Mutating a nanobody against an Anaerolineales DUF402 protein

The target, a DUF402 domain-containing protein from an Anaerolineales bacterium (possibly a single domain of it): MRPRATAQSWRIKPMPAQTHALLIAGTYSSQEMQQIALGFIPVDQQDRWFLYFADGWLHVHRSWTGTCIFQLQLTPAEDGGFQTETLIVNRDPAEYRMTDDEYNVALVSYLIDHLLLNRFAELPLPGKMSDADAARHRQHVMGSKPGGSIRLNIVNGQ

The starting binder, a nanobody numbered sequentially along its chain: QVQLQESGGGLVQAGGSLRLSCAASGRTFSIIAMGWFRQAPGKEREFVAAVFTYDGETYNADSVKGRFTISRDNAKNTVSLQMNSLKPEDTAVYYCAAMSFFILEADEVDYWGQGTQVTVSS

Predicted structure:
């Protein structure tokens, strides 16, 4: 129902030369991929993200500046669904300063669930917030329902 | 819905010092960085210094490194900018800034203070 986003739907900046690549394990059903492929076009000032899918890659941009934060490779799987492969993360300190791989994977997983799949998802928190403060913060911001979770995981050599 | 209140600006001779303060109020739990930008007449607003609230790491623009020190009082949601060895080129309106993401760029700032004038005479 929402319009399909393309590279021309919003102002974007290219991913800079300084990047970090991760191998990510994750799967999405064909129904989920239909929604992911639509991307997300900001509607108002409160929408801080622009996402579009093209040529096997989900491109993840900040909407106000166009800064490219992530590029996630999604390829067809044998069961009709899709699987993740490479996540490319912006590592230019002039553009993006979060270098924690686990945080960045949690963030891209959150954005897919929350913005593209319309599911309740927990916003990842950086740093050393107490578990109690983190739970209260998420509860006040996120609303009442946990979503189904497809979690993206960094591929371990085992 | 975050409000930022600056204080501490003024007129000072070159070589002197000033301390700026900024207090944040309202729904501050989404803020992950606070800091300062400045704007001289006819110039764009430029980054000066910031501190990330979750790990306390600080960053300074090259033009102020070694002269300015940002610090944060967690108990009061207050950041301060100690400005030493001031130069006439530091003359600007200084704006407190609060950010909810990991980009220290003026166009990513979520909340601005009203600004406080710092004037450094030669």
């Amino acid at each position: 129902m929402r319009p399909r986003a393309t590279a021309q739907s919003w102002r974007i900046k290219p991913m800079p030369a300084q990047t970090h690549a991760l191998l990510i394990a994750g799967t999405y059903s064909s129904q989920e991929m239909q929604q992911i492929a639509l991307g997300f076009i900001p509607v108002d000032q409160q929408d801080r993200w622009f996402l579009y899918f093209a040529d096997g890659w989900l491109h993840v941009h900040r909407s106000w500046t166009g800064t490219c934060i992530f590029q996630l490779q999604l390829t067809p799987a044998e069961d009709g669904g899709f699987q993740t492969e490479t996540l490319i993360v912006n590592r230019d300190p002039a553009e993006y300063r979060m270098t924690d791989d686990e945080y960045n994977v949690a963030l891209v997983s959150y954005l897919i669930d929350h913005l593209l799949l319309n599911r309740f998802a927990e916003l990842p928190l950086p740093g050393k917030m107490s578990d109690a403060d983190a739970a209260r913060h998420r509860q006040h911001v996120m609303g009442s329902k946990p979503g189904g979770s497809i979690r993206l995981n960094i591929v371990n050599g085992q | 819905q975050v409000q930022l209140q600056e204080s501490g600006g003024g007129l000072v001779q070159a070589g002197g010092s000033l301390r700026l303060s900024c207090a944040a109020s309202g729904r501050t739990f989404s803020i992950i960085a606070m800091g300062w930008f400045r704007q001289a007449p006819g110039k764009e607003r430029e980054f000066v210094a910031a501190v990330f609230t979750y790990d306390g790491e600080t960053y300074n623009a090259d033009s102020v490194k070694g002269r300015f020190t940002i610090s944060r009082d967690n108990a009061k949601n207050t950041v301060s900018l100690q400005m030493n060895s001031l130069k006439p080129e530091d003359t600007a309106v200084y704006y407190c800034a609060a950010m909810s993401f990991f980009i220290l760029e003026a166009d990513e700032v979520d909340y601005w203070g009203q600004g406080t004038q710092v004037t450094v005479s030669s």

The site combined target strand residues Trp49, Arg62 and Ile69 with loops carrying Lys13, Arg48, Trp64, Thr65, Thr67, Pro93 to Met98, Pro126 and Gly127. The nanobody met it mainly through CDR2 and CDR3. All structures and binding effects here were computed, not measured. Each mutant was compared with the baseline, the best design up to that point.

The first mutant paired F29N with E108L. Binder Phe29, in CDR1, had no stable contact, while Glu108, in CDR3, formed salt bridges with target Arg48 and Arg62 and hydrogen-bonded to Thr65. The pair was flagged for a large predicted affinity loss. No reliable complex emerged. Leucine cannot pair with arginines, a plausible cause, though Phe29 may have supported its own loop.

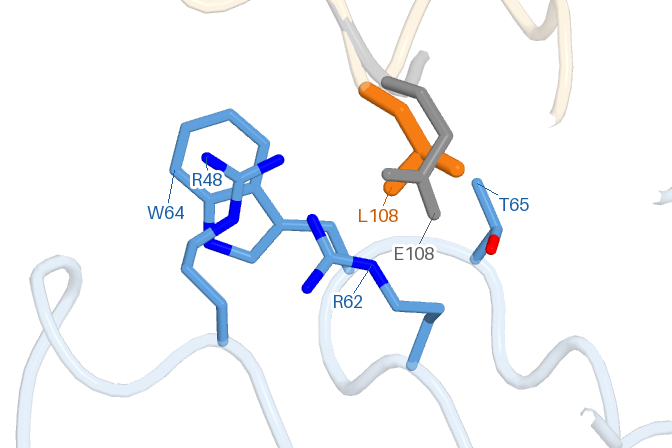
E108L overlaid on the baseline pose, with the old side chain gray, the new one orange and target Arg48, Arg62, Trp64 and Thr65 blue. Each close-up shows one of several predicted models, with close polar atoms joined by dashes; the text follows the consensus of the predictions, so the two can differ.

I103V, V109P and D110L all fell in CDR3. Ile103 had packed against target Thr67, Glu95 and Tyr96, Val109 had grazed Trp64, and Asp110 had formed a salt bridge with Arg48. Taken together, they appeared to disfavor binding strongly in the model. The binder could not be placed with confidence, perhaps because a charge pair was gone or proline distorted the loop.

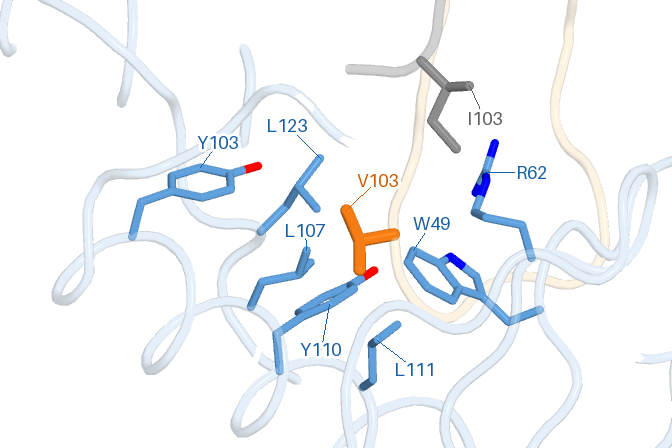
I103V overlaid on the baseline pose, with target Trp49, Arg62, Tyr103 and Leu107.

F102P came with E105L, both in CDR3. Phe102 had lain against target Tyr96, Met98, Tyr103 and Pro126, with a backbone hydrogen bond to Arg97, and Glu105 had just reached Lys13 and Thr65. Our calculations indicated that the pair strongly disfavored complex formation. With no dependable pose, the contacts offered no explanation, and neither mutation could be blamed individually.

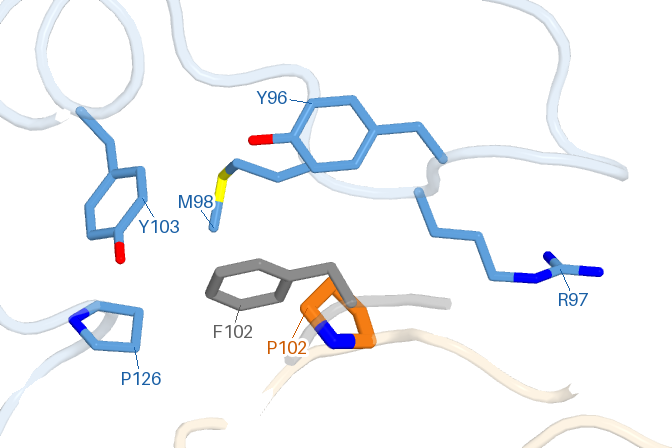
F102P overlaid on the baseline pose, with target Tyr96, Arg97, Met98, Tyr103 and Pro126.

Y59F and D110S altered CDR2 Tyr59, which rested on target Arg97, and Asp110, the partner of Arg48. On a quick pass, they seemed to hurt predicted binding badly. Phe59 kept Arg97 and added Pro93, but Ser110 only brushed target His140, and binder Glu108 stopped packing against Arg62. Losing the Asp110 salt bridge was the likelier cause.

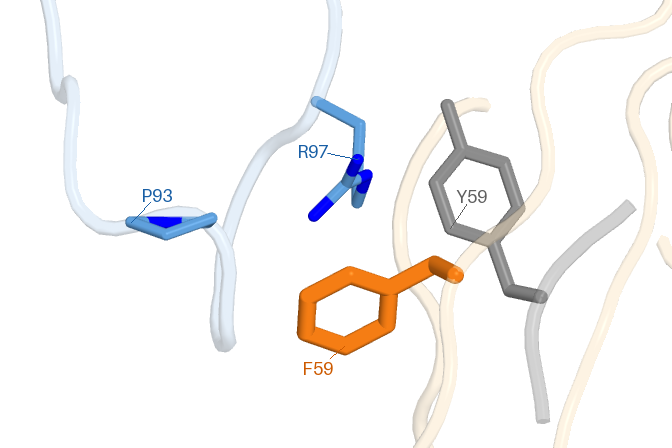
Y59F with target Pro93 and Arg97.

F102P was next combined with I103T, replacing the ring beside target Tyr96 and Met98 and the hydrophobic side chain against Thr67, Glu95 and Tyr96. This pair was flagged for a predicted affinity gain and became the baseline. Pro102 retained Tyr96, Met98 and the backbone bond to Arg97, while Thr103 hydrogen-bonded to the backbone of Ala94 and Glu95. Binder Leu104 gained a backbone bond to Ala94 and Glu105 a hydrogen bond to Thr67, although Glu105 also neared the like-charged Glu95 and Phe101 lost target Leu107. The new hydrogen bonds probably outweighed the lost packing. Proline's effect evidently depended on its neighbors.

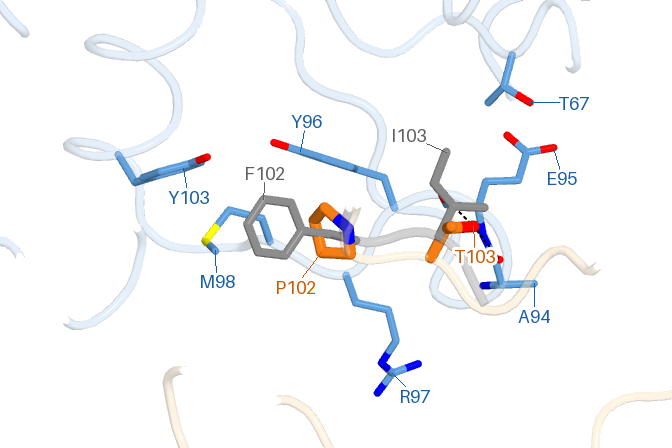
F102P and I103T with target Thr67, Ala94 to Met98 and Tyr103.

F101R and D107E followed in CDR3. Phe101 had nestled among target Trp49, Arg62, Ile69 and Tyr96, whereas Asp107 had only skimmed Trp64 and Thr65. As a pair, they appeared to disfavor binding heavily in the model. No credible pose was found. Arginine would put a positive charge in a largely hydrophobic patch beside Arg62, making it the stronger suspect.

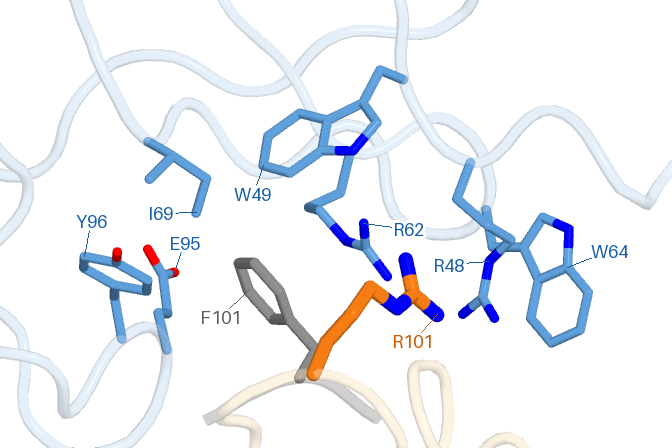
F101R overlaid on the baseline pose, with target Trp49, Arg62, Ile69 and Tyr96.

Y54N and Y59F changed the CDR2 tyrosines, Tyr54 lying against target Met98 and Pro126 and Tyr59 against Arg97. Our calculations indicated that they strongly disfavored complex formation. The binder shifted, and Asn54 scarcely reached Met98, while Phe59 stayed on Arg97. Asparagine was probably too small to replace the ring, though both mutants carrying Y59F had now fared poorly.

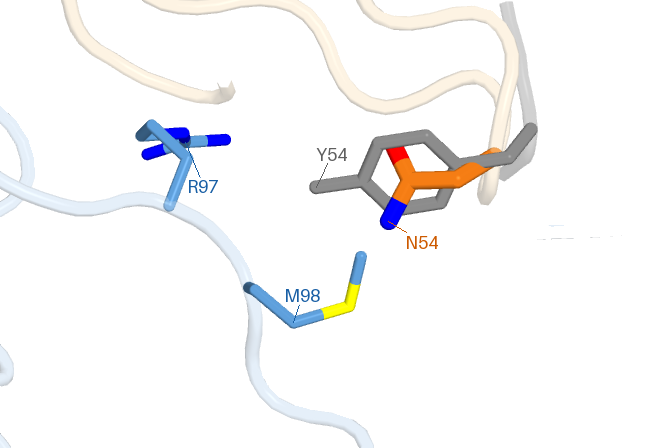
Y54N with target Arg97 and Met98, the old binder overlaid on the new pose.

Y54E, D107F and E108Q replaced that same Tyr54, the lightly engaged Asp107, and Glu108, which bridged target Arg48 and Arg62. At first look, the set seemed very damaging to predicted binding. It yielded no trustworthy complex. Glutamine keeps glutamate's shape without its charge, and glutamate is a poor match for Met98 and Pro126, so several causes were plausible.

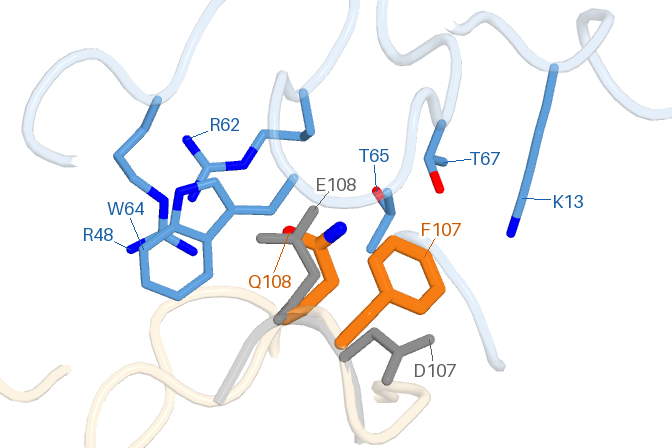
E108Q and D107F overlaid on the baseline pose, with target Arg48, Arg62, Trp64 and Thr65.

I32P and T103N changed CDR1 Ile32, at the edge of target Pro126, and Thr103, bonded to the backbone of Ala94 and Glu95. The flag here was a large predicted loss of affinity. The pose was uncertain. Asparagine may not reproduce the geometry of a short hydroxyl side chain, or proline may have bent CDR1.

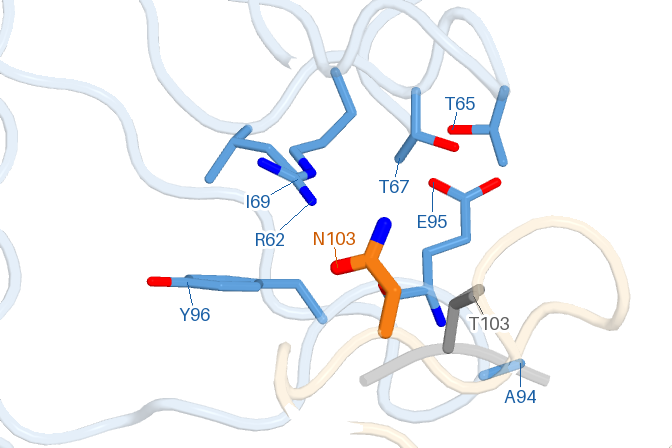
T103N with target Thr67, Ala94, Glu95 and Tyr96.

S30G, L104V and A106E came next. Binder Ser30 and Ala106 had no lasting contacts, while Leu104 packed against target Ala94 and Arg97 and shared a backbone bond with Ala94. Taken together, they appeared to favor binding in the model, and all were carried forward. Val104 kept only the Ala94 packing, and Gly30 and Glu106 stayed off the target. Elsewhere, binder Tyr54 gained a hydrogen bond to the Arg97 backbone and Glu105 settled against Thr65, while Glu108 lost its backbone bond to Arg48. The benefit may have come indirectly through loop shape, but the contacts did not clearly explain it.

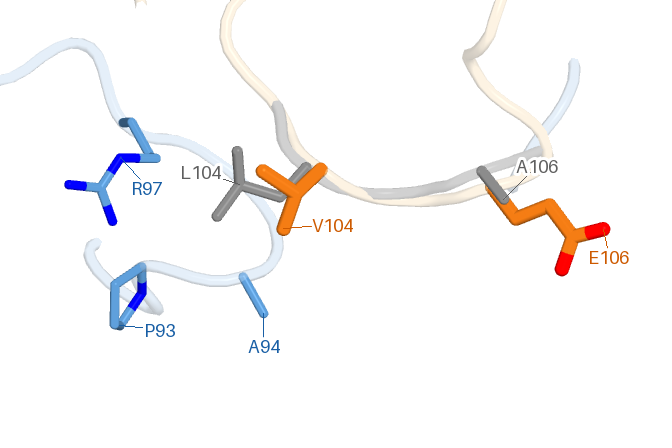
L104V and A106E with target Pro93, Ala94 and Arg97.

F52A and Y54V replaced CDR2 rings, Phe52 lying on target Arg97 and Tyr54 bonding to its backbone while covering Met98 and Pro126. Our calculations indicated that the pair strongly disfavored complex formation. No convincing pose remained. The smaller side chains presumably left this surface uncovered, and valine could not supply the hydrogen bond.

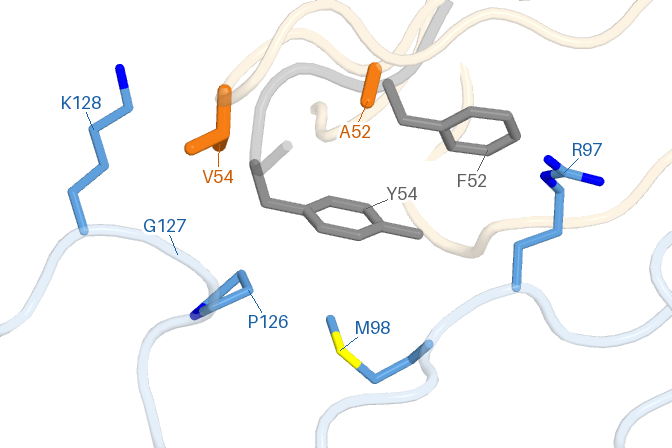
F52A and Y54V overlaid on the baseline pose, with target Arg97, Met98, Pro126 and Gly127.

P102S and T103R altered the binder residues running along target Ala94 to Met98, where Pro102 packed and both made hydrogen bonds. A quick assessment predicted much weaker binding. The model could not settle on a complex. Serine would loosen the loop, and arginine was probably too long for the space threonine occupied.

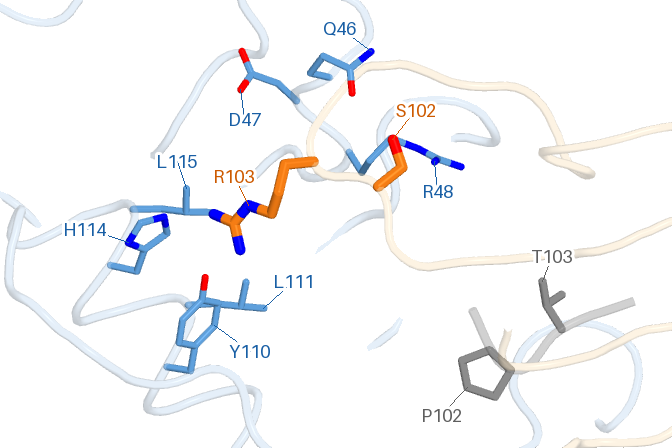
P102S and T103R overlaid on the baseline pose, with target Gln46, Asp47, Arg48 and Tyr110.

Y54N returned with T103A and V104L. Tyr54 and Thr103 had both hydrogen-bonded to the target backbone, and Val104 had touched Ala94. The set was flagged for a steep predicted affinity loss. It had no reliable pose. Leu104 had served in earlier baselines, so suspicion fell on the missing ring at 54 and hydroxyl at 103.

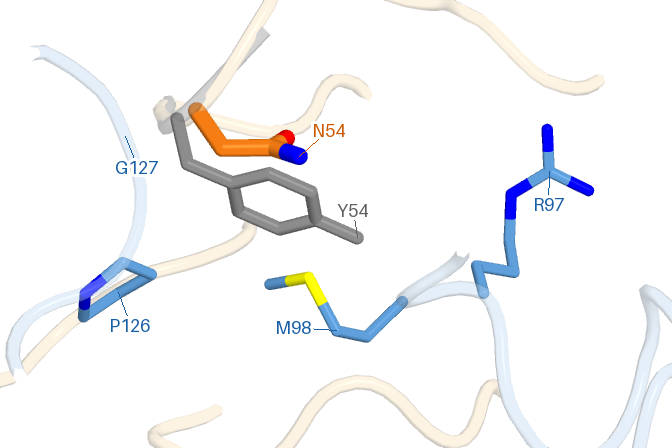
Y54N overlaid on the baseline pose, with target Arg97, Met98, Pro126 and Gly127.

P102Q and E108N replaced the proline against target Tyr96 and Met98 and the glutamate between Arg48 and Arg62. Together, they appeared to disfavor binding sharply in the model. Placement was again uncertain. Like leucine and glutamine, asparagine at 108 could form no salt bridge, though losing the rigid proline may also have contributed.

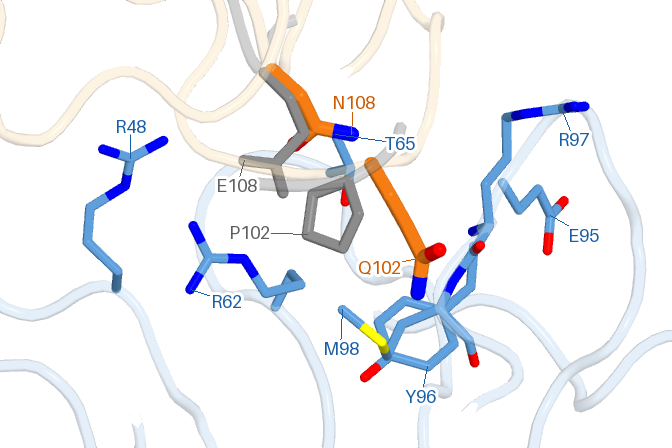
P102Q and E108N overlaid on the baseline pose, with target Arg48, Arg62, Tyr96 and Met98.

I32M and V109S changed binder residues that only grazed target Pro126 and Trp64, respectively. Our calculations indicated that they strongly disfavored complex formation. No dependable complex resulted, which such light contacts did not explain. These residues may have helped hold the binder's loops in shape.

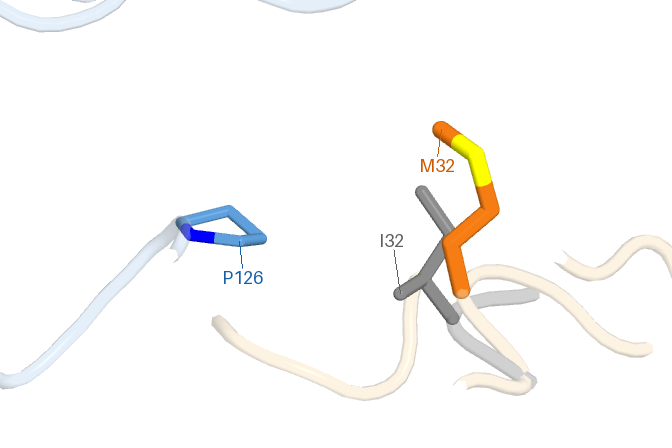
I32M overlaid on the baseline pose, with target Pro126.

Y54L and Y59S revisited CDR2, where Tyr54 contacted target Arg97, Met98 and Pro126, and Tyr59 by then lay against Pro93 and Arg97. On a quick pass, they seemed to hurt predicted binding considerably. Leu54 packed against Pro126, Gly127 and Met129 without the hydrogen bond, Ser59 hardly reached Arg97, and binder Thr103 lost its bond to Ala94. Hydrophobic contact at 54 apparently could not make up for the weakened hold around Arg97.

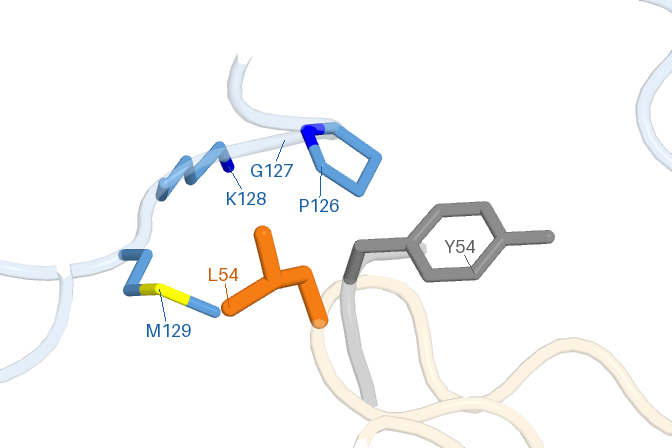
Y54L with target Pro126, Gly127, Lys128 and Met129, the old binder overlaid on the new pose.

T103S was paired with E105L. Thr103 had bonded to the backbone of target Ala94 and Glu95. Glu105 had come to form a salt bridge with Lys13 and a hydrogen bond with Thr67, while packing against Thr65 and the like-charged Glu95. The pair was flagged for a predicted affinity gain and became the baseline. Ser103 preserved the hydrogen bonds, and Leu105 kept the packing. Relief of repulsion from Glu95 may have outweighed the lost polar contacts. Pro102 and Leu105 had fared badly together beside Ile103, so a small hydroxyl at 103 may have enabled them, although other positions had changed too.

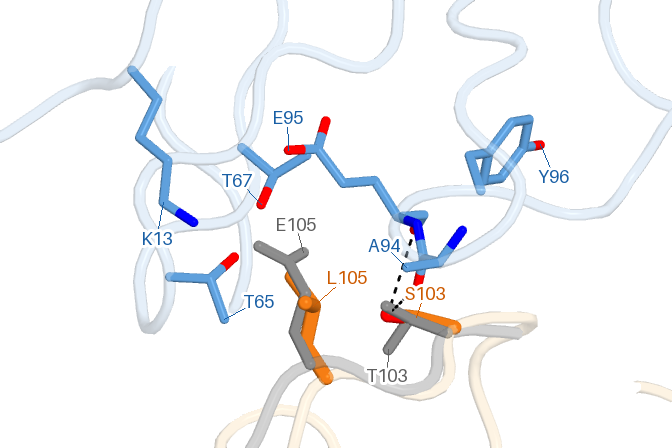
T103S and E105L with target Lys13, Thr65, Thr67, Ala94 and Glu95.

S103W, L105Y and D107L replaced the serine bonded to target Ala94 and Glu95, the leucine against Thr65 and Glu95, and the aspartate skimming Arg48, Trp64 and Thr65. Taken as a set, they appeared to disfavor binding severely in the model. No credible pose emerged. Tryptophan probably crowded the target backbone where serine had fitted, though the other mutations could have contributed.

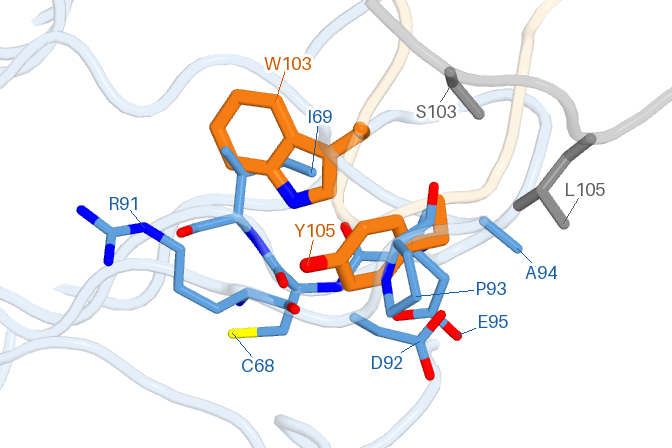
S103W and L105Y overlaid on the baseline pose, with target Thr67, Ile69, Pro93, Ala94 and Glu95.

The best design carried S30G, F102P, I103S, L104V, E105L and A106E. It was predicted to bind far better than the start, with a confidently modelled interface.

Its sequence: QVQLQESGGGLVQAGGSLRLSCAASGRTFGIIAMGWFRQAPGKEREFVAAVFTYDGETYNADSVKGRFTISRDNAKNTVSLQMNSLKPEDTAVYYCAAMSFPSVLEDEVDYWGQGTQVTVSS

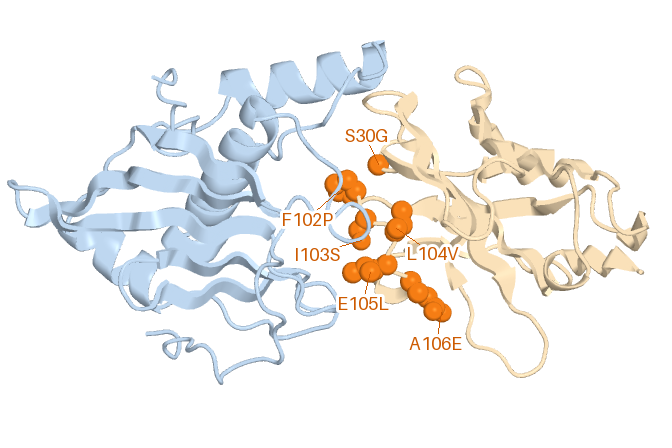
The final complex, with the target pale blue, the binder pale orange and side chains that differ from the start as orange spheres.

Overall, the predictions favored a CDR3 that followed the backbone of target Ala94 to Arg97, with proline at 102, serine or threonine at 103, and valine at 104, whose backbone bonded to Ala94 in the final model. In that setting, leucine at 105 suited Thr65 and Glu95. They also favored keeping Phe101 among target Trp49, Arg62, Ile69 and Tyr96, the acidic Glu108 against Arg48 and Arg62, and Asp110 against Arg48. In CDR2, the preferred arrangement had aromatic Phe52 and Tyr59 on Arg97, with Tyr54 bonding to its backbone and covering Met98 and Pro126.

The predictions argued against neutralizing 108 or 110, shrinking the CDR2 rings, putting a charge at 101 or bulk at 103, and assuming that the lightly contacting Ile32 and Val109 were free to change. Every mutant carried more than one mutation, so these preferences were inferred from combinations.